Mutating an antibody Fv against a Rhizobium DUF982 protein

The starting design is an antibody Fv set against helices and loops of a DUF982 domain-containing protein from Rhizobium.

Target: MPNDAWDAPVNVSFPHLDRQIVSGPFEAMTCLTDRWPNMSGLKFLRARMACKAALDGRLPAHDARAVFIEAVDEAGGRTH

Starting design: VH: EVQLQQSGTVLARPGTSVKMSCKASGYSFSSYKMHWVKQRPGQGLEWIGSILPANGNTNYKQKFKGKAKLTAVTSASTAYMEVNSLTNEDSAVYYCTRLLFSEYGPYWGQGTLVTVSA VL: DIQMTQTTSSLSASLGDRVTIGCRASQDVGNALNWYQQKPDGAVRLLIYYTSRLASGVPSRFSGSGSGTHFSLTISNLEQEDIGTYFCHQHDAIPSTFGSGTKLEIK

Co-folded model of the target and the binder:
């Protein structure tokens, strides 16, 4: 299964959580699972599906990056 | 180094409540979910639920909704679980755990034994 | 809830053997599958995460494979310290769920 890192990592910050550098779909899925403020919302669900698909080799890793960033915004976080 | 230190053994009567603790050190307590797992004597592991300490949000397995209550005190880096209306079915070892892989995990507490008897 | 099935409840094997423990999910969990070892004294540690990735400090004689609904943990060159109970665990859906466990004994 491909385990590709993103060319440009995403630096994620949420209120009251330490910043995290998310380097690819695996780290994004970990963040969505174990560090996510609210496990709800359309962008959250899309990001989980995209990251899962990337980890399963059904989607290029870079396609999941943009979807993940949208989910961060939906959940009230910021990306850098 | 990550450590999860759980409170000591509890002997309780049926119908009462127990509140147990899990003190964390060595990582950012508020930033990661703390999970709780039940194990009855001679049996397997059963996930109870999780809490994100930063905002207090919880998720529970359906059978434990209303039975277990997860809380966290971030200033003390301590997670708590309260189990109410105790019966013999609640006699078990209860673990707190950083269950999923991350840079700071996983790590398991040593377990808290709860024995419910008349 | 996703049911995790480990049909073999116990195994007996000799030092140096190759042992395979199976795990089946009631629905597709992708690769969101971990393996934990519980020692006889109750201590639990992660062996394998995300189906096949070896956790830090775990000997390379442990390996995992599978996807979707069928998964395996393999222990090659069995050693005395491998005595314990092995649990699979899915974290694709809430609630996350464990298999019933496979107890490994050394002859």
């Amino acid at each position: 299964m491909p385990n590709d890192a993103w060319d440009a990592p995403v630096n994620v910050s949420f209120p009251h959580l330490d910043r995290q550098i998310v380097s690819g779909p695996f780290e994004a899925m970990t963040c969505l699972t174990d560090r996510w403020p609210n496990m709800s919302g359309l962008k959250f669900l899309r990001a989980r599906m995209a990251c899962k698909a990337a980890l399963d080799g059904r989607l290029p890793a870079h396609d999941a990056r943009a979807v993940f960033i949208e989910a961060v915004d939906e959940a009230g976080g910021r990306t850098h | 180094e990550v450590q999860l230190q759980q409170s000591g053994t509890v002997l309780a009567r049926p119908g009462t409540s127990v509140k147990m603790s899990c003190k964390a050190s060595g990582y950012s307590f508020s930033s990661y979910k703390m999970h709780w797992v039940k194990q009855r004597p001679g049996q397997g592991l059963e996930w109870i639920g999780s809490i994100l300490p930063a905002n207090g949000n919880t998720n529970y397995k359906q059978k434990f909704k209303g039975k277990a209550k997860l809380t966290a005190v971030t200033s003390a880096s301590t997670a708590y679980m309260e189990v109410n209306s105790l019966t013999n079915e609640d006699s078990a070892v209860y673990y707190c755990t950083r269950l999923l892989f991350s840079e700071y995990g996983p790590y398991w507490g040593q377990g808290t034994l709860v024995t419910v008897s008349a | 809830d996703i049911q995790m099935t480990q049909t073999t409840s116990s195994l007996s094997a000799s030092l140096g053997d190759r042992v395979t423990i199976g795990c089946r999910a009631s629905q597709d969990v992708g690769n969101a599958l971990n393996w934990y070892q519980q020692k006889p004294d109750g201590a639990v540690r992660l062996l394998i995460y995300y189906t096949s990735r070896l956790a830090s400090g775990v000997p390379s004689r442990f390996s995992g494979s599978g996807s979707g609904t069928h998964f395996s943990l393999t222990i090659s060159n069995l050693e005395q310290e491998d005595i314990g109970t092995y649990f699979c665990h899915q974290h694709d859906a809430i609630p996350s769920t464990f298999g019933s466990g496979t107890k490994l004994e050394i002859k």

All structures and binding outcomes here are computer predictions, not measurements. Numbering is sequential along each chain; antibody residues are marked heavy or light, and unmarked residues are the target's.

Heavy CDR1 hydrogen-bonds to D18 and T33 through R35, heavy CDR2 meets H16, L17 and P37, and heavy CDR3 rests on F26, T33 and D34. The light chain gathers around F26 and reaches M39 and the helical residues R48, K52, L55 and D56. This design is the current lead until a mutant replaces it.

1. What does heavy L52F do, where leucine only grazes L17, D34, W36 and P37? The mutant is predicted to bind worse. The ring lies against L17, R35, W36 and P37, so added contact is not enough; it may crowd these loops.

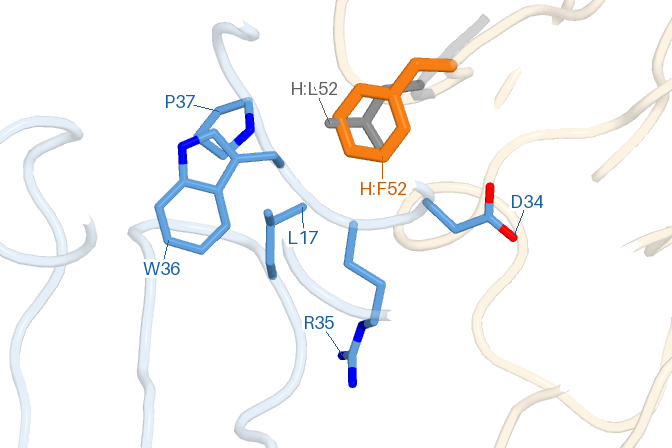
Heavy L52F beside L17 and D34 through P37, with the old side chain gray, the new one orange and target residues blue. Here and below, any dashes link polar atoms that lie close in one sampled model; only those that persist from model to model count as bonds in the text.

2. How does heavy Y32D/A54F with light N31D fare? The original residues contact R35, the H16–L17 loop and D56, respectively. Predicted affinity falls sharply. Heavy D32 forms a salt bridge with R35 and heavy F54 reaches P37, but light D31 sits near acidic D56, and heavy R98 near R35. Repulsion and bulk may both contribute.

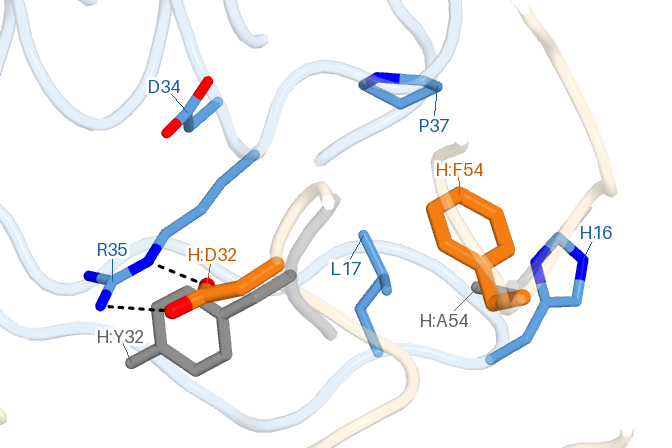
Heavy Y32D/A54F with H16, L17, D34, R35 and P37.

3. What follows heavy N57W, which replaces a hydrogen bond partner of the P37 backbone? The modelled interaction gets weaker. Tryptophan leans on N38 instead, probably a poor exchange for a well-placed polar bond.

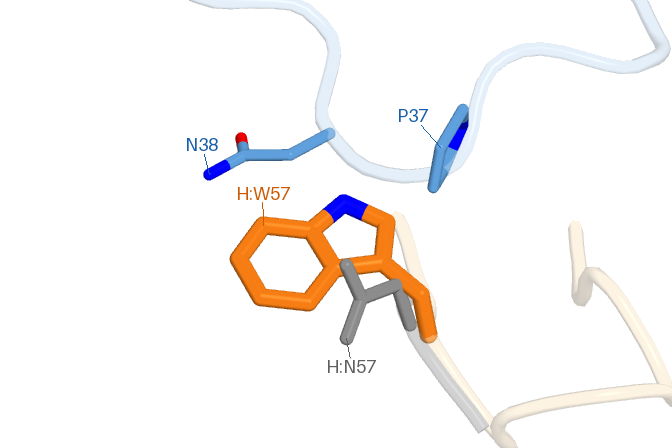
Heavy N57W near P37 and N38.

4. What about heavy S102G with light G30D/D92S? Heavy S102 has no stable contact, light G30 skims K52 and D56, and light D92 makes a backbone hydrogen bond to R48 and a salt bridge with K52. The modelled interface deteriorates badly. Heavy G102 brushes T30 and light D30 meets K52, but light S92 keeps neither bond, a plausible part of the cost.

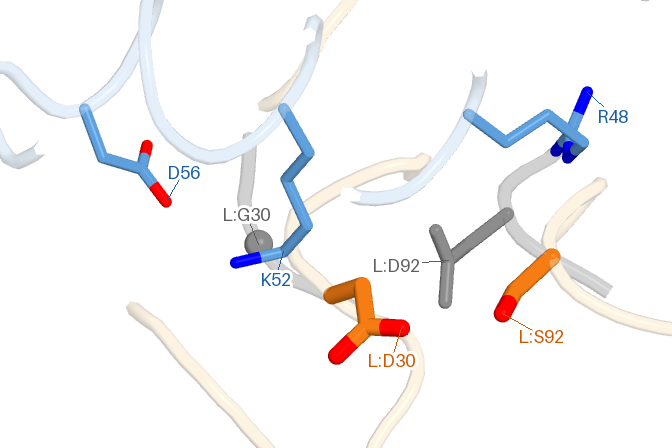
Light G30D/D92S with R48, K52 and D56.

5. Heavy S31 bonds to the D18 backbone and heavy F101 rests on F26, so what does heavy S31D/F101G do? It is predicted to bind far more weakly, and no reliable bound arrangement emerges. Placing an acid near D18 or removing the ring could be responsible.

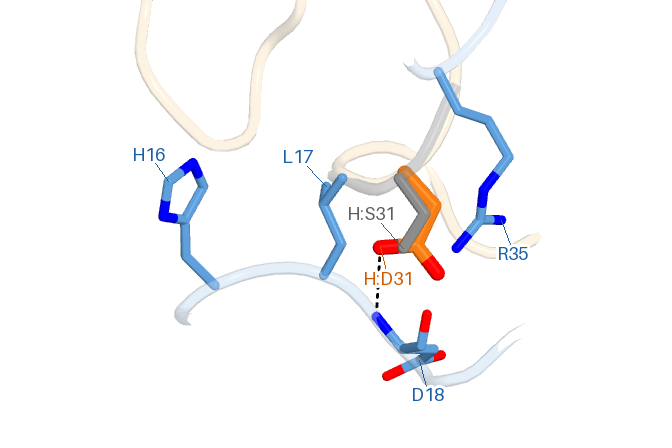
Heavy S31D near H16, L17, D18 and R35.

6. What comes of heavy K33S with light R53L/I94V? The lysine bonds to T33 and D34, while the light residues touch F26 and M39. Predicted affinity falls. Serine keeps the D34 backbone bond but loses T33, light L53 shifts to P2, and light V94 scarcely reaches M39. The shorter side chains may cover this surface less well.

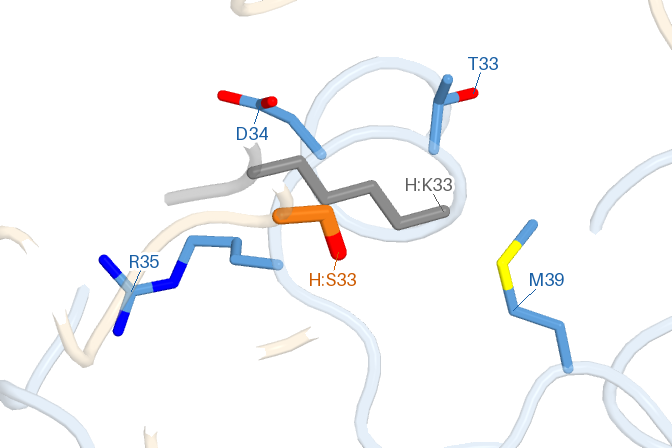
Heavy K33S with T33, D34, R35 and M39.

7. How does light G30R behave, where glycine just brushes K52 and D56? The modelled interaction gets much weaker. No dependable complex is available to explain why, though a long, positive side chain may fit poorly beside K52.

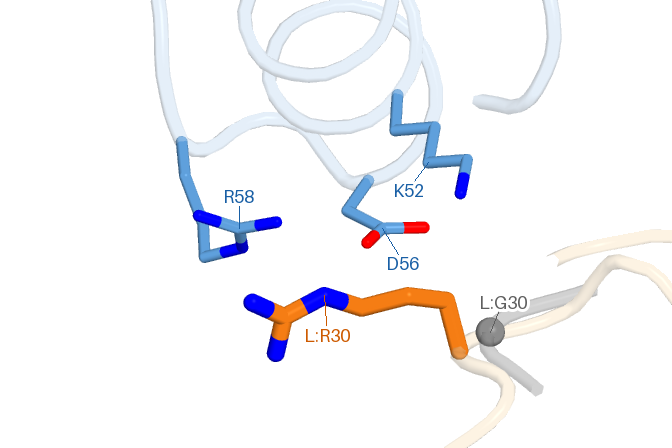
Light G30R near K52, D56 and R58.

8. What happens with light R53T/H91Y/D92R, whose original residues lie on F26, graze R48 and pair with K52, respectively? This mutant is predicted to bind far worse, and its placement is uncertain. Reversing the charge facing K52 is a likely factor, though no mutation is isolated.

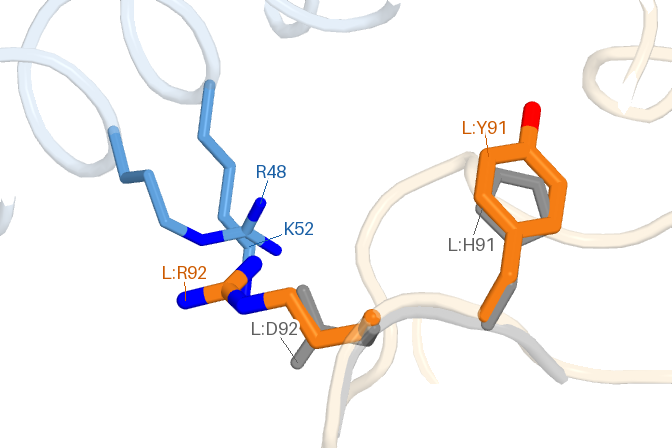
Light H91Y/D92R laid onto the earlier design's pose, beside R48 and K52.

9. What is the effect of heavy A54G with light V29A? Heavy A54 sits against H16 and L17, and light V29 skims K52. Predicted affinity rises, making this the current lead. Glycine eases off the loop and light A29 has no lasting contact, while hydrogen bonds appear from the heavy S31 backbone to R35 and from light Y50 to D56. Less bulk may let neighboring residues settle.

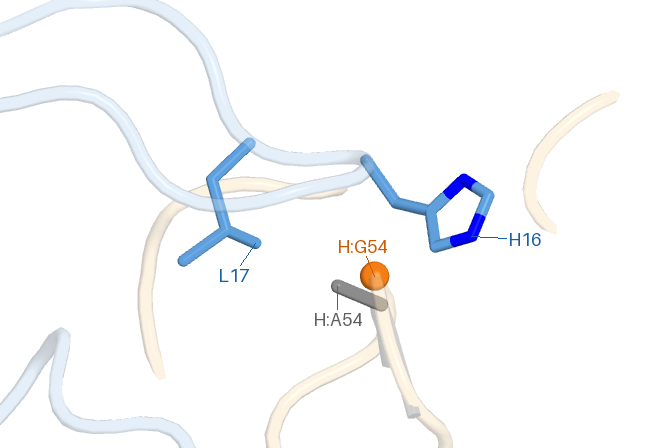
Heavy A54G beside H16 and L17.

10. What does heavy K33Y change, given that lysine bonds to the T33 and D34 backbones? The modelled interface improves, and the mutation joins the current lead. Tyrosine keeps the D34 bond, lies against W36 and M39, and hydrogen-bonds to the W36 backbone, while heavy F101 gains M29, T30 and T33. A ring with a polar tip seems to suit this partly hydrophobic patch, despite hydrogen bonds lost elsewhere, including heavy H35 to D34.

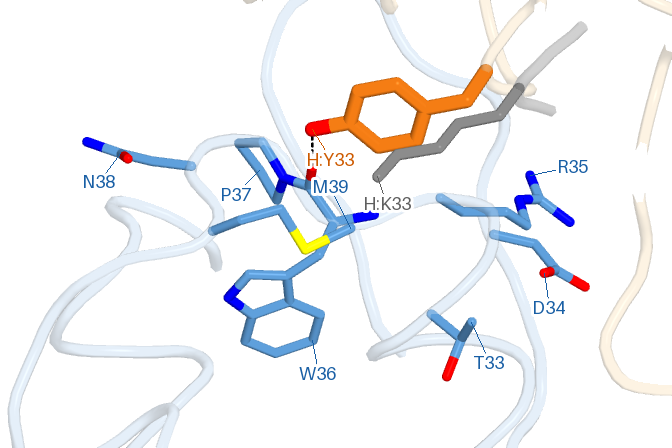
Heavy K33Y with T33 through M39.

11. How does heavy G54Q fare, where glycine hardly meets H16 and L17? It is predicted to bind much more weakly. Glutamine presses on both, while heavy S28 loses its bond to D18 and heavy L52 its contact with L17. A side chain here probably disturbs the fit along that loop.

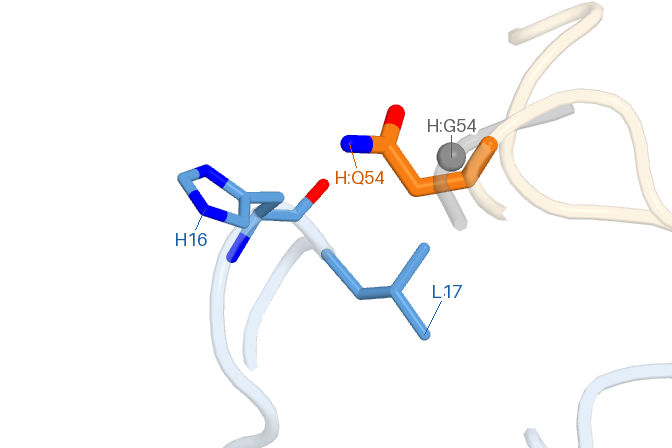
Heavy G54Q beside H16 and L17.

12. What results from heavy S30A with light A29V/S96W? Heavy S30 brushes H16 and L17, and neither light residue holds a contact. The mutant is predicted to bind more tightly and becomes the current lead. Light W96 reaches T33 and M39, and the light D28 backbone bonds to K52; heavy A30 and the restored light V29 only graze the target. Tryptophan may fill unused space, but its share cannot be separated from the others.

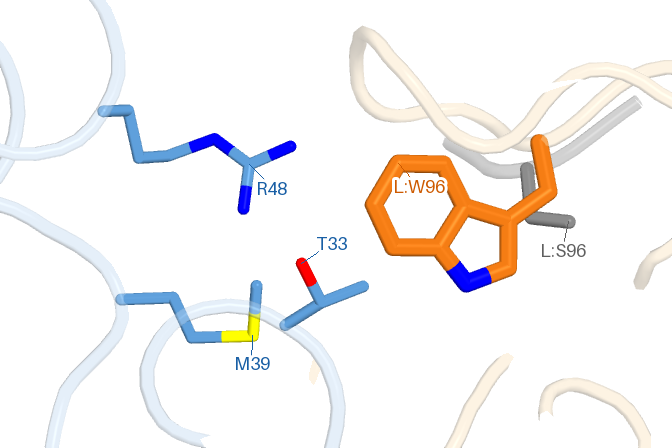
Light S96W with T33, M39 and R48.

13. What about heavy L52F/R98V, where leucine now rests on L17 and arginine skims D34? Predicted affinity falls steeply. Phenylalanine adds R35 and P37, valine makes no stable contact, and heavy S31 lets go of D18. The ring may again crowd the site, and losing arginine could reshape heavy CDR3.

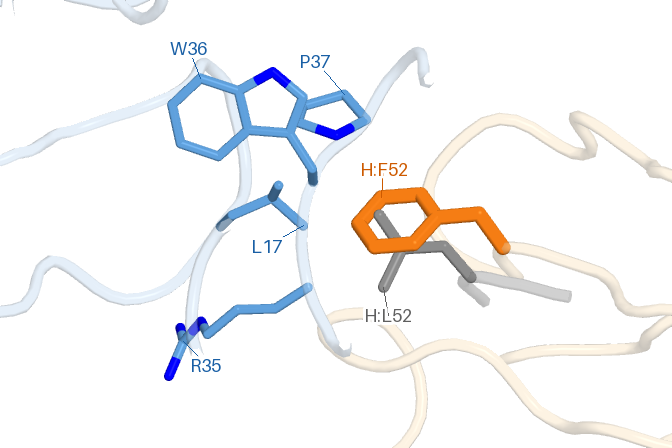
Heavy L52F with L17, R35, W36 and P37.

14. What does heavy F101Y do to a ring lying on T30, T33 and D34? Predicted binding is about unchanged, and the current lead stays. Tyrosine holds none of these steadily, so the contacts do not explain the result.

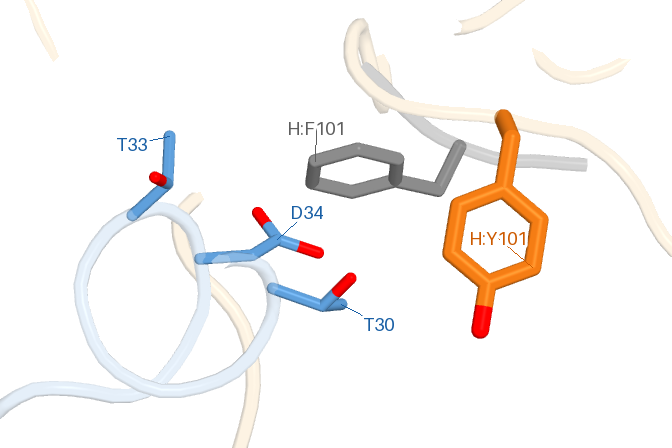
Heavy F101Y near T30, T33 and D34.

15. How does heavy Y32L/H35R/F101G turn out? Tyrosine touches R35, histidine grazes D34, and phenylalanine covers T30, T33 and D34. The modelled interface deteriorates. Leucine keeps the R35 contact and the new arginine forms a salt bridge with D34, but glycine offers no packing, and light I94 and light W96 both lose M39. Lost packing may outweigh the charge pair.

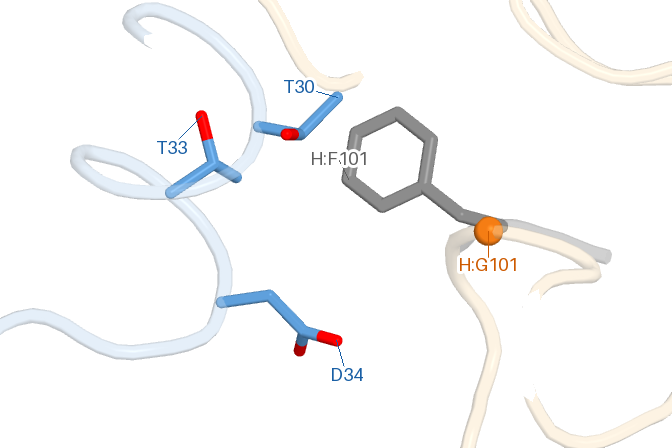
Heavy F101G near T30, T33 and D34.

The best design is mutant 12, carrying heavy S30A/K33Y/A54G and light S96W. It is predicted to bind far better than the start, with a confidently modelled interface.

Final design: VH: EVQLQQSGTVLARPGTSVKMSCKASGYSFASYYMHWVKQRPGQGLEWIGSILPGNGNTNYKQKFKGKAKLTAVTSASTAYMEVNSLTNEDSAVYYCTRLLFSEYGPYWGQGTLVTVSA VL: DIQMTQTTSSLSASLGDRVTIGCRASQDVGNALNWYQQKPDGAVRLLIYYTSRLASGVPSRFSGSGSGTHFSLTISNLEQEDIGTYFCHQHDAIPWTFGSGTKLEIK

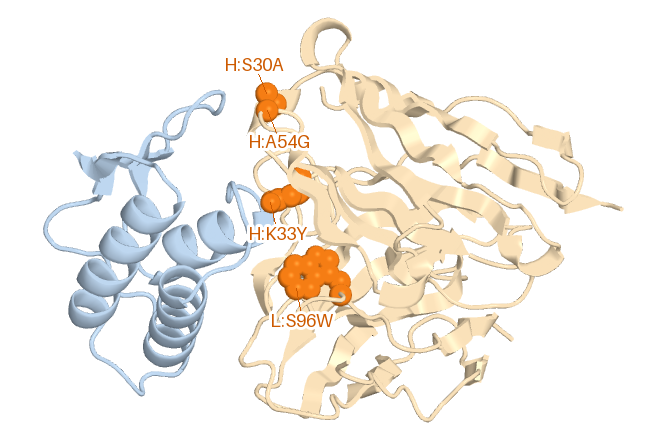
The final complex, with the target pale blue, the binder pale orange and side chains that differ from the start as orange spheres.

The predictions favor a binder centered on T33 through M39. Tyrosine at heavy 33, supplying both packing and a hydrogen bond, is the only gain traced to a single mutation. Hydrophobic heavy L100, heavy F101, light I94 and light W96 share this patch, and tyrosine serves about equally at heavy 101. Around it, the favored design keeps serines at heavy 28 and 31 for D18, asparagines at heavy 55 and 57 for the P37 backbone, tyrosines at light 49 and 50 for F26, and aspartate at light 92 for K52.

The predictions also favor glycine at heavy 54 and disfavor bulk there, along with phenylalanine at heavy 52, tryptophan at heavy 57 and arginine at light 30. Combined mutants suggest avoiding like charges near D18, K52 and D56, and show that a new salt bridge does not guarantee higher predicted affinity.